# A nanobody against the loops of a DUF3253 protein

The surface this nanobody covered ran from the end of a helix, across a short strand, to two loops of different character. One was rich in acidic side chains, while the other offered prolines, a leucine, a lysine and exposed backbone. They belonged to a DUF3253 domain-containing protein from Alphaproteobacteria.

Target sequence: MTDATEQAENSPQGGKNPVRDAILEQVNNAKEARTVSPEDVARAVSAQNWNKLIRDVRAEAVRLAKEGQISIYRKGREVDPDDFKGVWRLGLPGLSKPPKDEDASSD

Starting nanobody: EVKLVESGGGLVQPGGSLRLSCAASGSTSSLRVMGWYRQTPGKQRDLVADINFAGITNYGDSVKGRFTISRDNTKNTVYLQMNSLKPEDTAVYYCYGRVNIKNIYWGQGTQVTVSS

This is the structural model for those sequences.
């Protein structure tokens, strides 16, 4: 009757990535097709330890954005997941109009 | 590699309608955003409409209310229903698709001409 799952990872029954799951759940369920904050994602995984999860949320958001399942947004515009700094949010791809060529060059 | 093939362009009188189709084929099954841009000579391509995998749409201001974009995810095909066409809608219409922000594909373009 003893089930000693003492490591916090690699459960044989689980195998899930809770940060990845929280990103996908919040992005897909965002009302009015809005973006969500990385802090809210982290809090959904652990209200007590969310500050420690922010790095993991960013890393997983970058992976998902490269796969095309989400996009990273800054100031309402989709950004390159390999090259962004500052305040950022997560959302479905295509929530905002793409920038015109002039806007891209004047960044 | 992805290829986008447009169809449905042509000549139509003002006030008329056309429907454009664009089918994606090739090695990707997952174009998250698909849509249409148009270009007149001497100008940059302008967004007409796009639609993401979840059905969320964006429209250019000059076509909103007259054009409707839709997609069939099982066929990787996007459609543009163009109603109440005006001479200023005359342009080459390009199908557009992307897997992510950097993996972007364009069709060859189809001419739409609105003239009496």
């Amino acid at each position: 009757m003893t089930d000693a799952t003492e490591q916090a990872e690699n459960s044989p029954q689980g195998g899930k990535n809770p940060v990845r799951d929280a990103i996908l759940e919040q992005v897909n369920n965002a009302k009015e097709a809005r973006t969500v904050s990385p802090e809210d994602v982290a809090r959904a995984v652990s209200a007590q330890n969310w500050n420690k999860l922010i790095r993991d949320v960013r890393a997983e958001a970058v992976r998902l954005a490269k796969e095309g399942q989400i996009s990273i947004y800054r100031k309402g515009r989709e950004v390159d997941p390999d090259d962004f700094k500052g305040v950022w949010r997560l959302g479905l791809p295509g929530l905002s109009k793409p920038p015109k060529d002039e806007d891209a060059s004047s960044d | 590699e992805v290829k986008l093939v447009e169809s449905g362009g042509g000549l139509v009188q003002p006030g008329g309608s056309l429907r454009l189709s664009c089918a994606a084929s090739g090695s990707t099954s997952s174009l998250r955003v698909m849509g249409w841009y148009r270009q007149t000579p001497g100008k940059q391509r302008d967004l007409v409409a796009d639609i993401n995998f979840a059905g969320i749409t964006n429209y250019g201001d000059s076509v909103k209310g007259r054009f409707t974009i839709s997609r069939d995810n099982t066929k990787n095909t996007v459609y543009l229903q163009m109603n109440s066409l005006k001479p200023e809608d005359t342009a080459v219409y390009y199908c557009y698709g992307r897997v992510n922000i950097k993996n972007i594909y364009w069709g060859q373009g189809t001419q739409v001409t609105v003239s009496s």

All complexes here were modeled, so every binding outcome is a prediction rather than a measurement. In each round a script made a mutation in the incumbent, the best design so far. Numbering is sequential along each chain and follows no antibody scheme.

## CDR2, CDR3 and the two target loops

Round 1 made p.Asp50Trp in CDR2, where the aspartate only grazed the target's Pro98. The mutation was expected to reduce affinity sharply. The variant could not be placed reliably on the target. Losing so faint a contact hardly explained this, but the large indole ring may not have fitted.

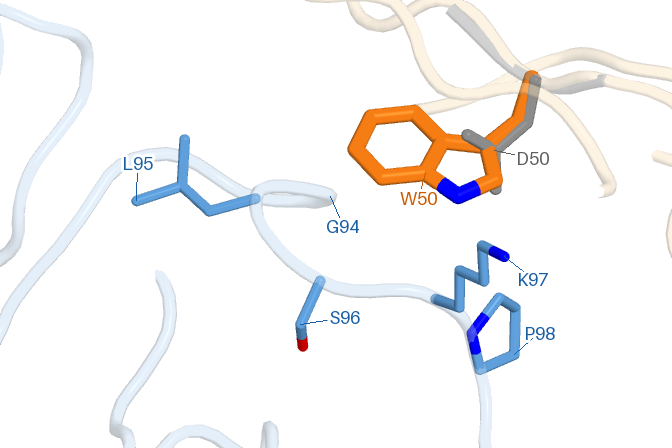
The p.Asp50Trp variant overlaid on the incumbent's pose near target residues Gly94 to Pro98, with the old side chain gray, the new one orange and the target's residues blue. These views use one predicted model apiece and draw its polar contacts as dashes; a bond that most other predictions lack is treated as absent in the text.

In round 2, p.Lys102Tyr replaced a CDR3 lysine that lay against the target's Asp80 and formed salt bridges with it and Asp82. This was predicted to be very harmful, and no dependable binding arrangement emerged. A neutral tyrosine presumably could not stand in for a positive charge between carboxylates.

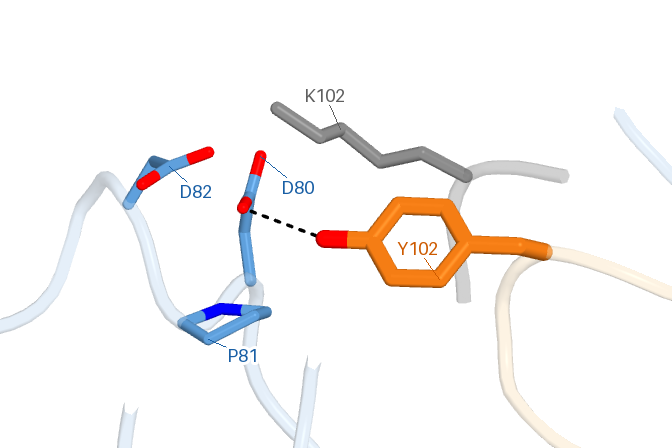
The p.Lys102Tyr mutation beside the target's Asp80, Pro81 and Asp82.

Asn52 of CDR2 hydrogen-bonded to the backbone of the target's Pro93, and round 3 tested p.Asn52Phe. Expected affinity fell steeply, with the variant's position left uncertain. A phenyl ring cannot donate that hydrogen bond, which was the likely cost.

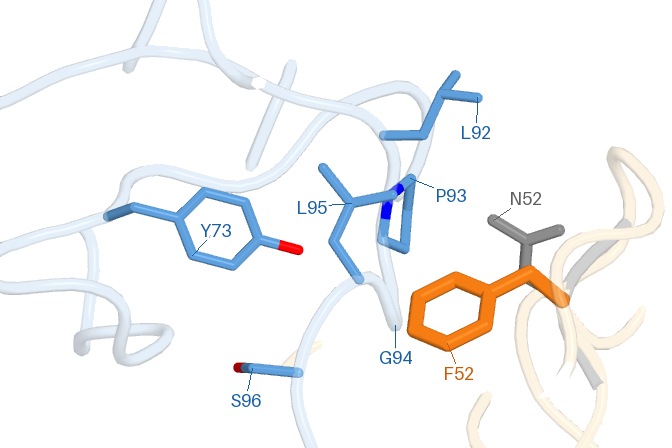
An overlay of p.Asn52Phe on the incumbent's pose, with the target's Tyr73 and Leu92 to Ser96.

Round 4 brought p.Asn58Asp. This CDR2 asparagine hydrogen-bonded to the backbone of the target's Gly94 and rested against Ser96 and Lys97. Despite the similar shape, the swap was predicted to be severely harmful and gave no trustworthy complex. Aspartate lacks the amide's donor group, so it may have turned a hydrogen bond into repulsion from a backbone carbonyl.

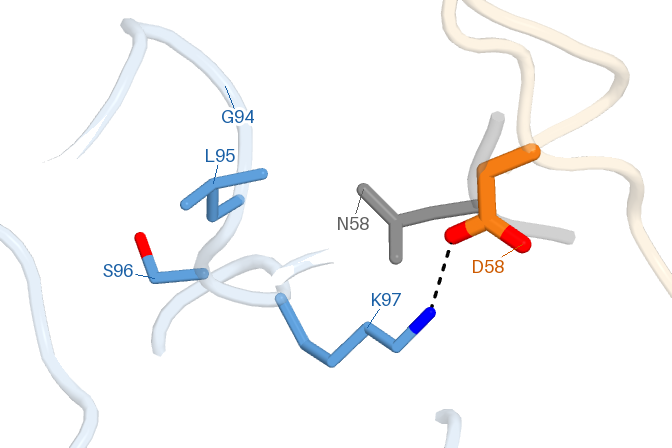
The p.Asn58Asp mutation alongside target residues Gly94 to Lys97.

Round 5 tried p.Ile101Lys, at a CDR3 position in contact with the target's Glu78 and Val79. A large reduction in affinity was expected, and the docking became unclear. Even amid acidic residues, this spot seemed to need a branched, nonpolar side chain more than another charge. The starting design remained the incumbent.

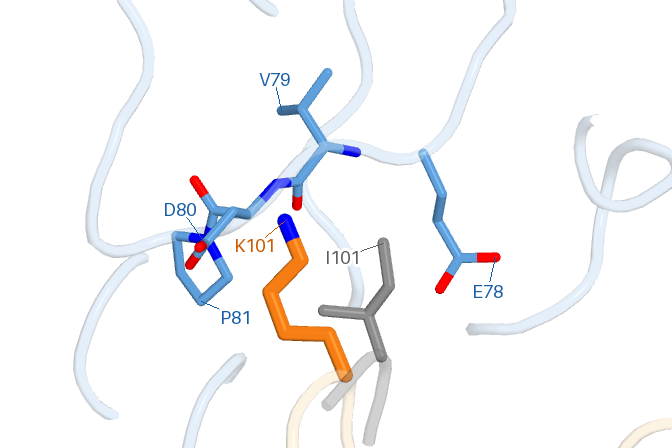
Target residues Glu78 to Pro81, with p.Ile101Lys superimposed on the incumbent's pose.

## Around the target's Pro93 and Asp80

Round 6 introduced p.Val33Ile in CDR1, where the valine sat against the target's Pro93. The mutation was expected to enhance affinity, and it was carried forward. Isoleucine kept the Pro93 contact and also reached Gly94, suggesting that its extra carbon filled space along the loop. Elsewhere, the binder's Lys102 stopped packing against the target's Asp80 but kept its salt bridges.

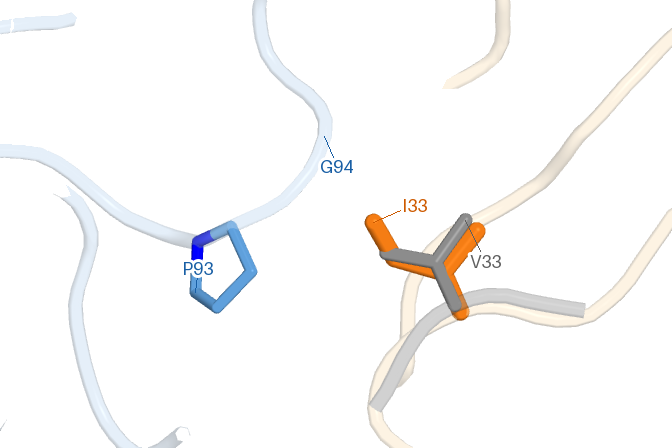
The p.Val33Ile mutation next to the target's Pro93 and Gly94.

In round 7, p.Ile56Gly removed a CDR2 side chain that leaned on the target's Leu95. The prediction was that this would be very harmful, and the model found no convincing fit. Glycine probably gave up a hydrophobic contact and may also have loosened CDR2.

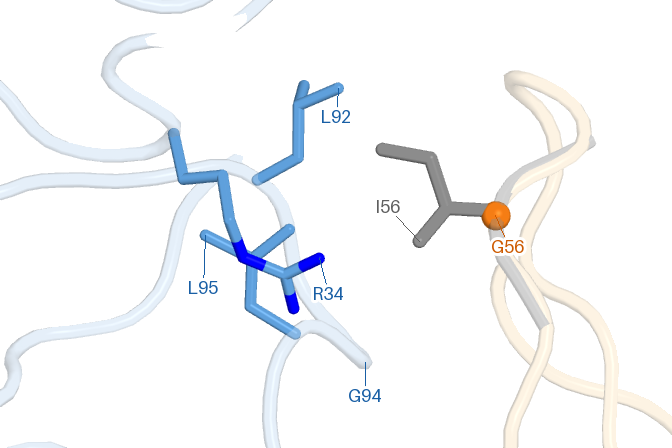
The p.Ile56Gly variant laid over the incumbent's pose near the target's Arg34, Leu92, Gly94 and Leu95.

Round 8 applied p.Lys102Asn to the lysine paired with the target's Asp80 and Asp82. It was expected to reduce affinity greatly, leaving the binder without a secure placement. Asparagine is polar but short and uncharged, so, as with tyrosine, the missing charge was the probable cause.

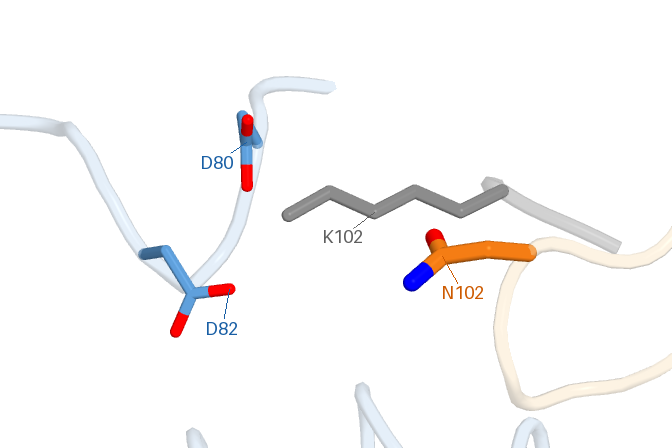
An overlay of p.Lys102Asn on the incumbent's pose, facing the target's Asp80 and Asp82.

Round 9 used p.Asn52Val, again replacing the binder's hydrogen-bond partner for the target's Pro93 backbone. This was predicted to be highly harmful, and the complex was poorly defined. Valine is close to asparagine in size, so its result and phenylalanine's together pointed to the lost amide more than to crowding.

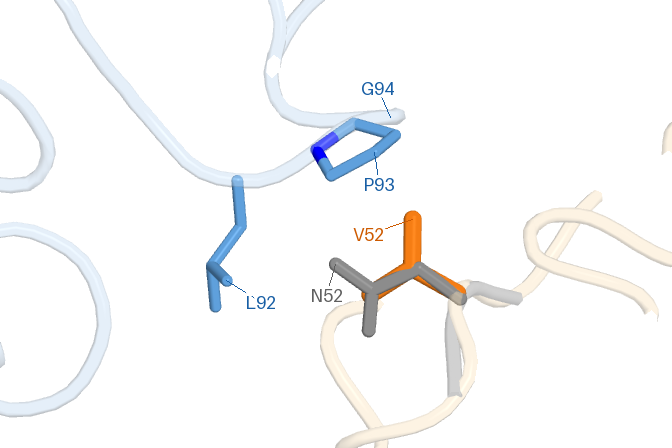
The target's Leu92, Pro93 and Gly94, with p.Asn52Val mapped onto the incumbent's pose.

## The target's Glu78 and the end of the helix

Arg98 in CDR3 formed a salt bridge with the target's Glu78, and round 10 reversed its charge with p.Arg98Asp. A steep drop in affinity was expected. The aspartate made no lasting contact with the target, and the nanobody shifted, plausibly because attraction had become repulsion. The binder's Arg32 gained a hydrogen bond to the target's Ser71, but its Tyr59 and Asp61 lost their bonds to target Lys97, and its Asn100 lost its bond to the backbone of target Lys66.

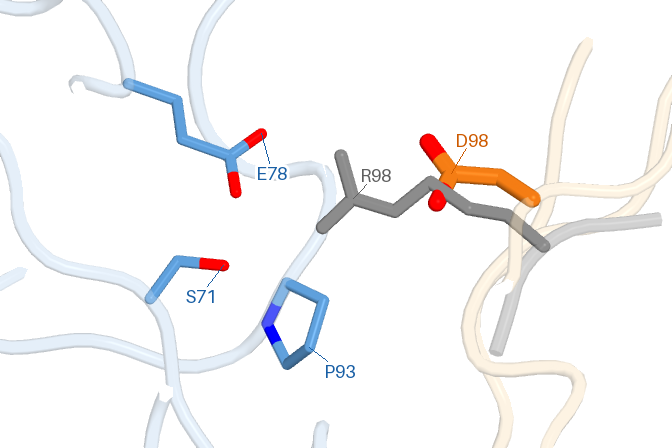
The p.Arg98Asp mutation with the target's Ser71, Glu78 and Pro93.

Round 11 put a neutral amide in place of the same partner of the target's Glu78, through p.Arg98Asn. This too was predicted to be very harmful, and no reliable orientation was found. Avoiding repulsion apparently was not enough without arginine's charge and reach.

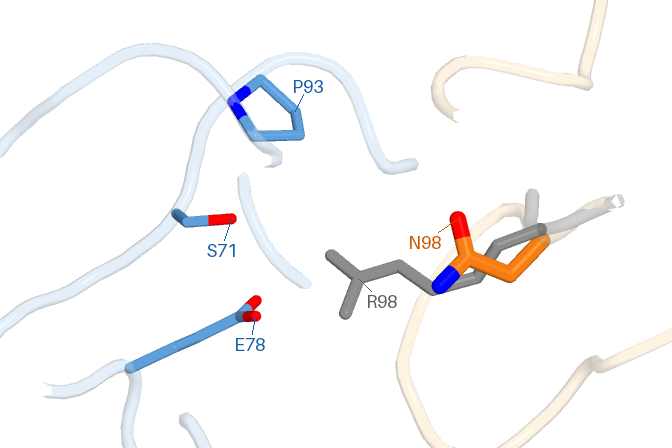
The p.Arg98Asn variant superimposed on the incumbent's pose near the target's Ser71, Glu78 and Pro93.

In round 12, p.Arg32Phe changed a CDR1 arginine that, in the incumbent, lay against the target's Pro93. The mutation was predicted to be helpful, and the variant became the incumbent, retaining Ile33. The ring settled on the target's Gly68 and Gln69, just past the helix, while the binder's Arg98 gained a hydrogen bond to target Ser71. A flat ring may have suited the exposed surface around that glycine better than a flexible, charged chain, though the new bond could also have contributed.

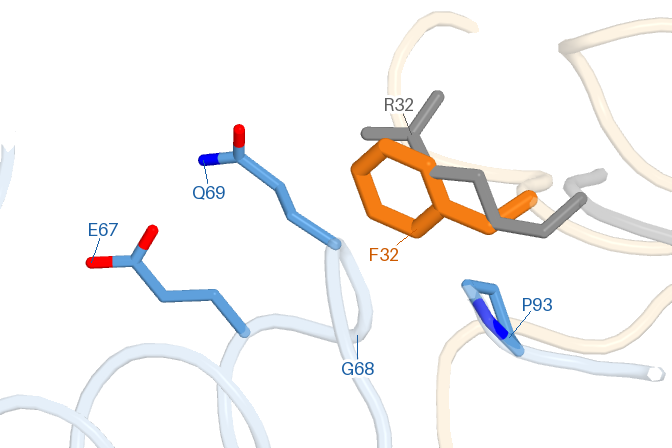
The p.Arg32Phe mutation among the target's Glu67, Gly68, Gln69 and Pro93.

## CDR3 and the neighboring CDR1 contact

Round 13 made p.Ile101Ala, trimming a side chain that rested on the target's Glu78. It was expected to reduce affinity heavily, and the binder's placement became doubtful. Alanine was nonpolar but small, while lysine had been long but charged, so the position appeared to need hydrophobic bulk.

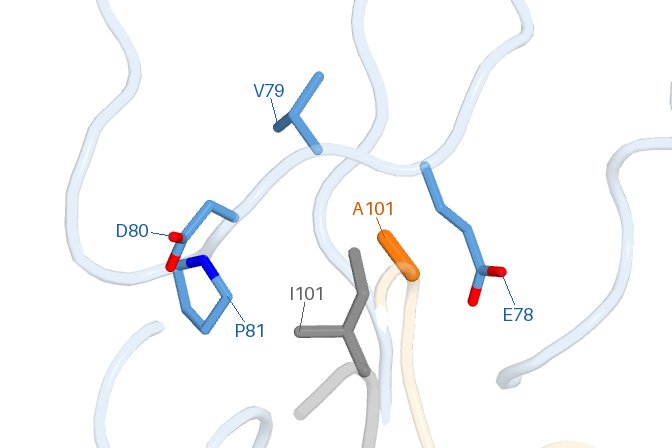
The p.Ile101Ala mutation beside target residues Glu78 to Pro81.

By round 14, which tested p.Arg98His, the arginine engaged both Ser71 and Glu78 of the target. The exchange was predicted to be strongly harmful and yielded no credible binding mode. Histidine, shorter and mostly neutral at physiological pH, probably could not span those partners or sustain the salt bridge.

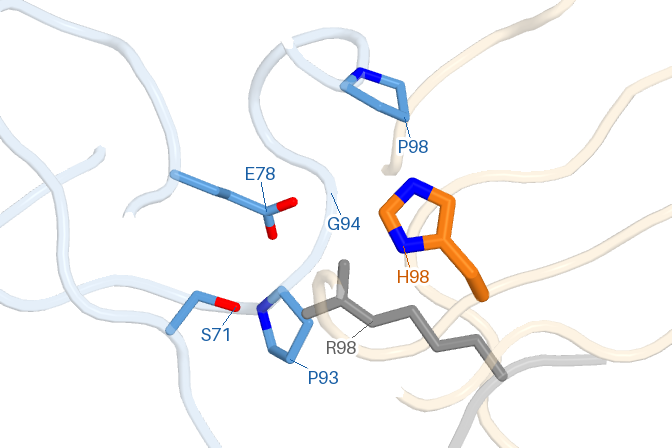
The p.Arg98His mutation with the target's Ser71, Glu78, Pro93, Gly94 and Pro98.

Round 15 tried p.Lys102Pro at the salt bridges to the target's Asp80 and Asp82. Expected affinity was much reduced, and the complex remained unresolved. Like tyrosine and asparagine, proline removed the charge, and it may additionally have distorted the CDR3 backbone.

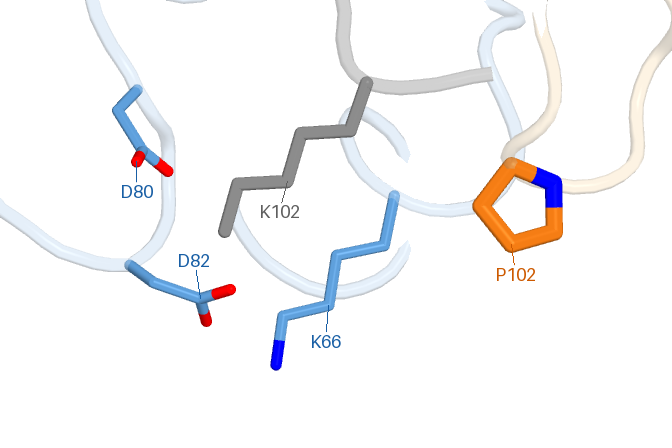
An overlay of p.Ile101's neighbor mutation, p.Lys102Pro, on the incumbent's pose near the target's Lys66, Asp80 and Asp82.

In round 16, p.Ile33Ser replaced the isoleucine touching the target's Pro93. This was predicted to do substantial harm, with no well-supported docking. The order of isoleucine, then valine, then serine suggested that nonpolar surface against the proline ring was what counted.

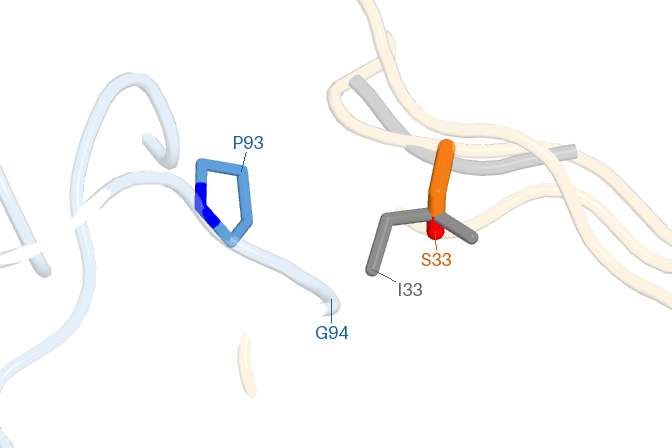
The p.Ile33Ser variant laid over the incumbent's pose at the target's Pro93 and Gly94.

Round 17 made p.Arg98Gly, deleting the side chain that bonded to the target's Ser71 and Glu78. A major loss of affinity was expected, and the nanobody could not be positioned with any certainty. As with the other replacements here, the likely problem was the absence of a long, positively charged side chain.

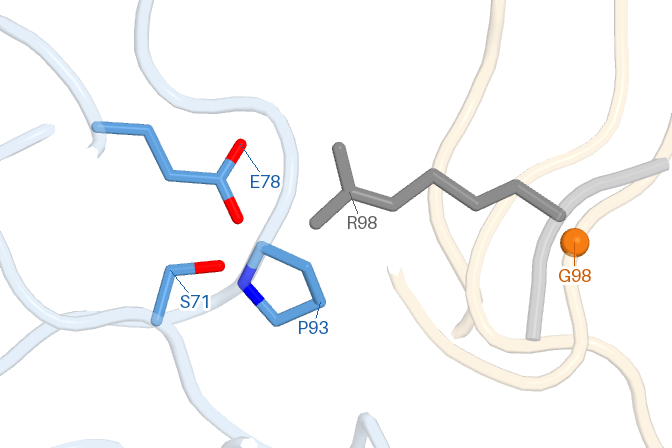
The target's Ser71, Glu78 and Pro93, with p.Arg98Gly overlaid on the incumbent's pose.

## The interface as a whole

The best design was the incumbent from round 12, carrying p.Arg32Phe/p.Val33Ile. It was expected to bind better than the starting nanobody, although its modeled interface was only moderately certain.

Final nanobody: EVKLVESGGGLVQPGGSLRLSCAASGSTSSLFIMGWYRQTPGKQRDLVADINFAGITNYGDSVKGRFTISRDNTKNTVYLQMNSLKPEDTAVYYCYGRVNIKNIYWGQGTQVTVSS

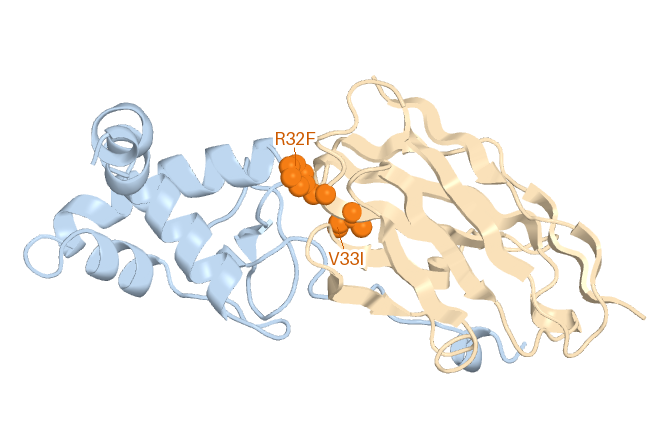
The final complex, with the target pale blue, the binder pale orange and the side chains of p.Arg32Phe/p.Val33Ile as orange spheres.

Against the target's acidic loop, the predictions favored long, positive side chains: binder Arg98 for Glu78 and nearby Ser71, and binder Lys102 for Asp80 and Asp82. Between them, position 101 preferred isoleucine's nonpolar bulk.

Along the target's proline-bearing loop, they favored amides at binder positions 52 and 58, bonded to the backbone of Pro93 and Gly94. Hydrophobic side chains completed the fit, with binder Ile33 on Pro93, Ile56 on Leu95 and Phe32 over Gly68 and Gln69. The binder's Tyr59 and Asp61 held target Lys97, and its Asn100 held target Lys66, but those positions went untested.

The changes to avoid, by these predictions, were removing either CDR3 positive charge, replacing the Asn52 or Asn58 amide, shrinking the interface isoleucines, charging position 101 and putting tryptophan at position 50.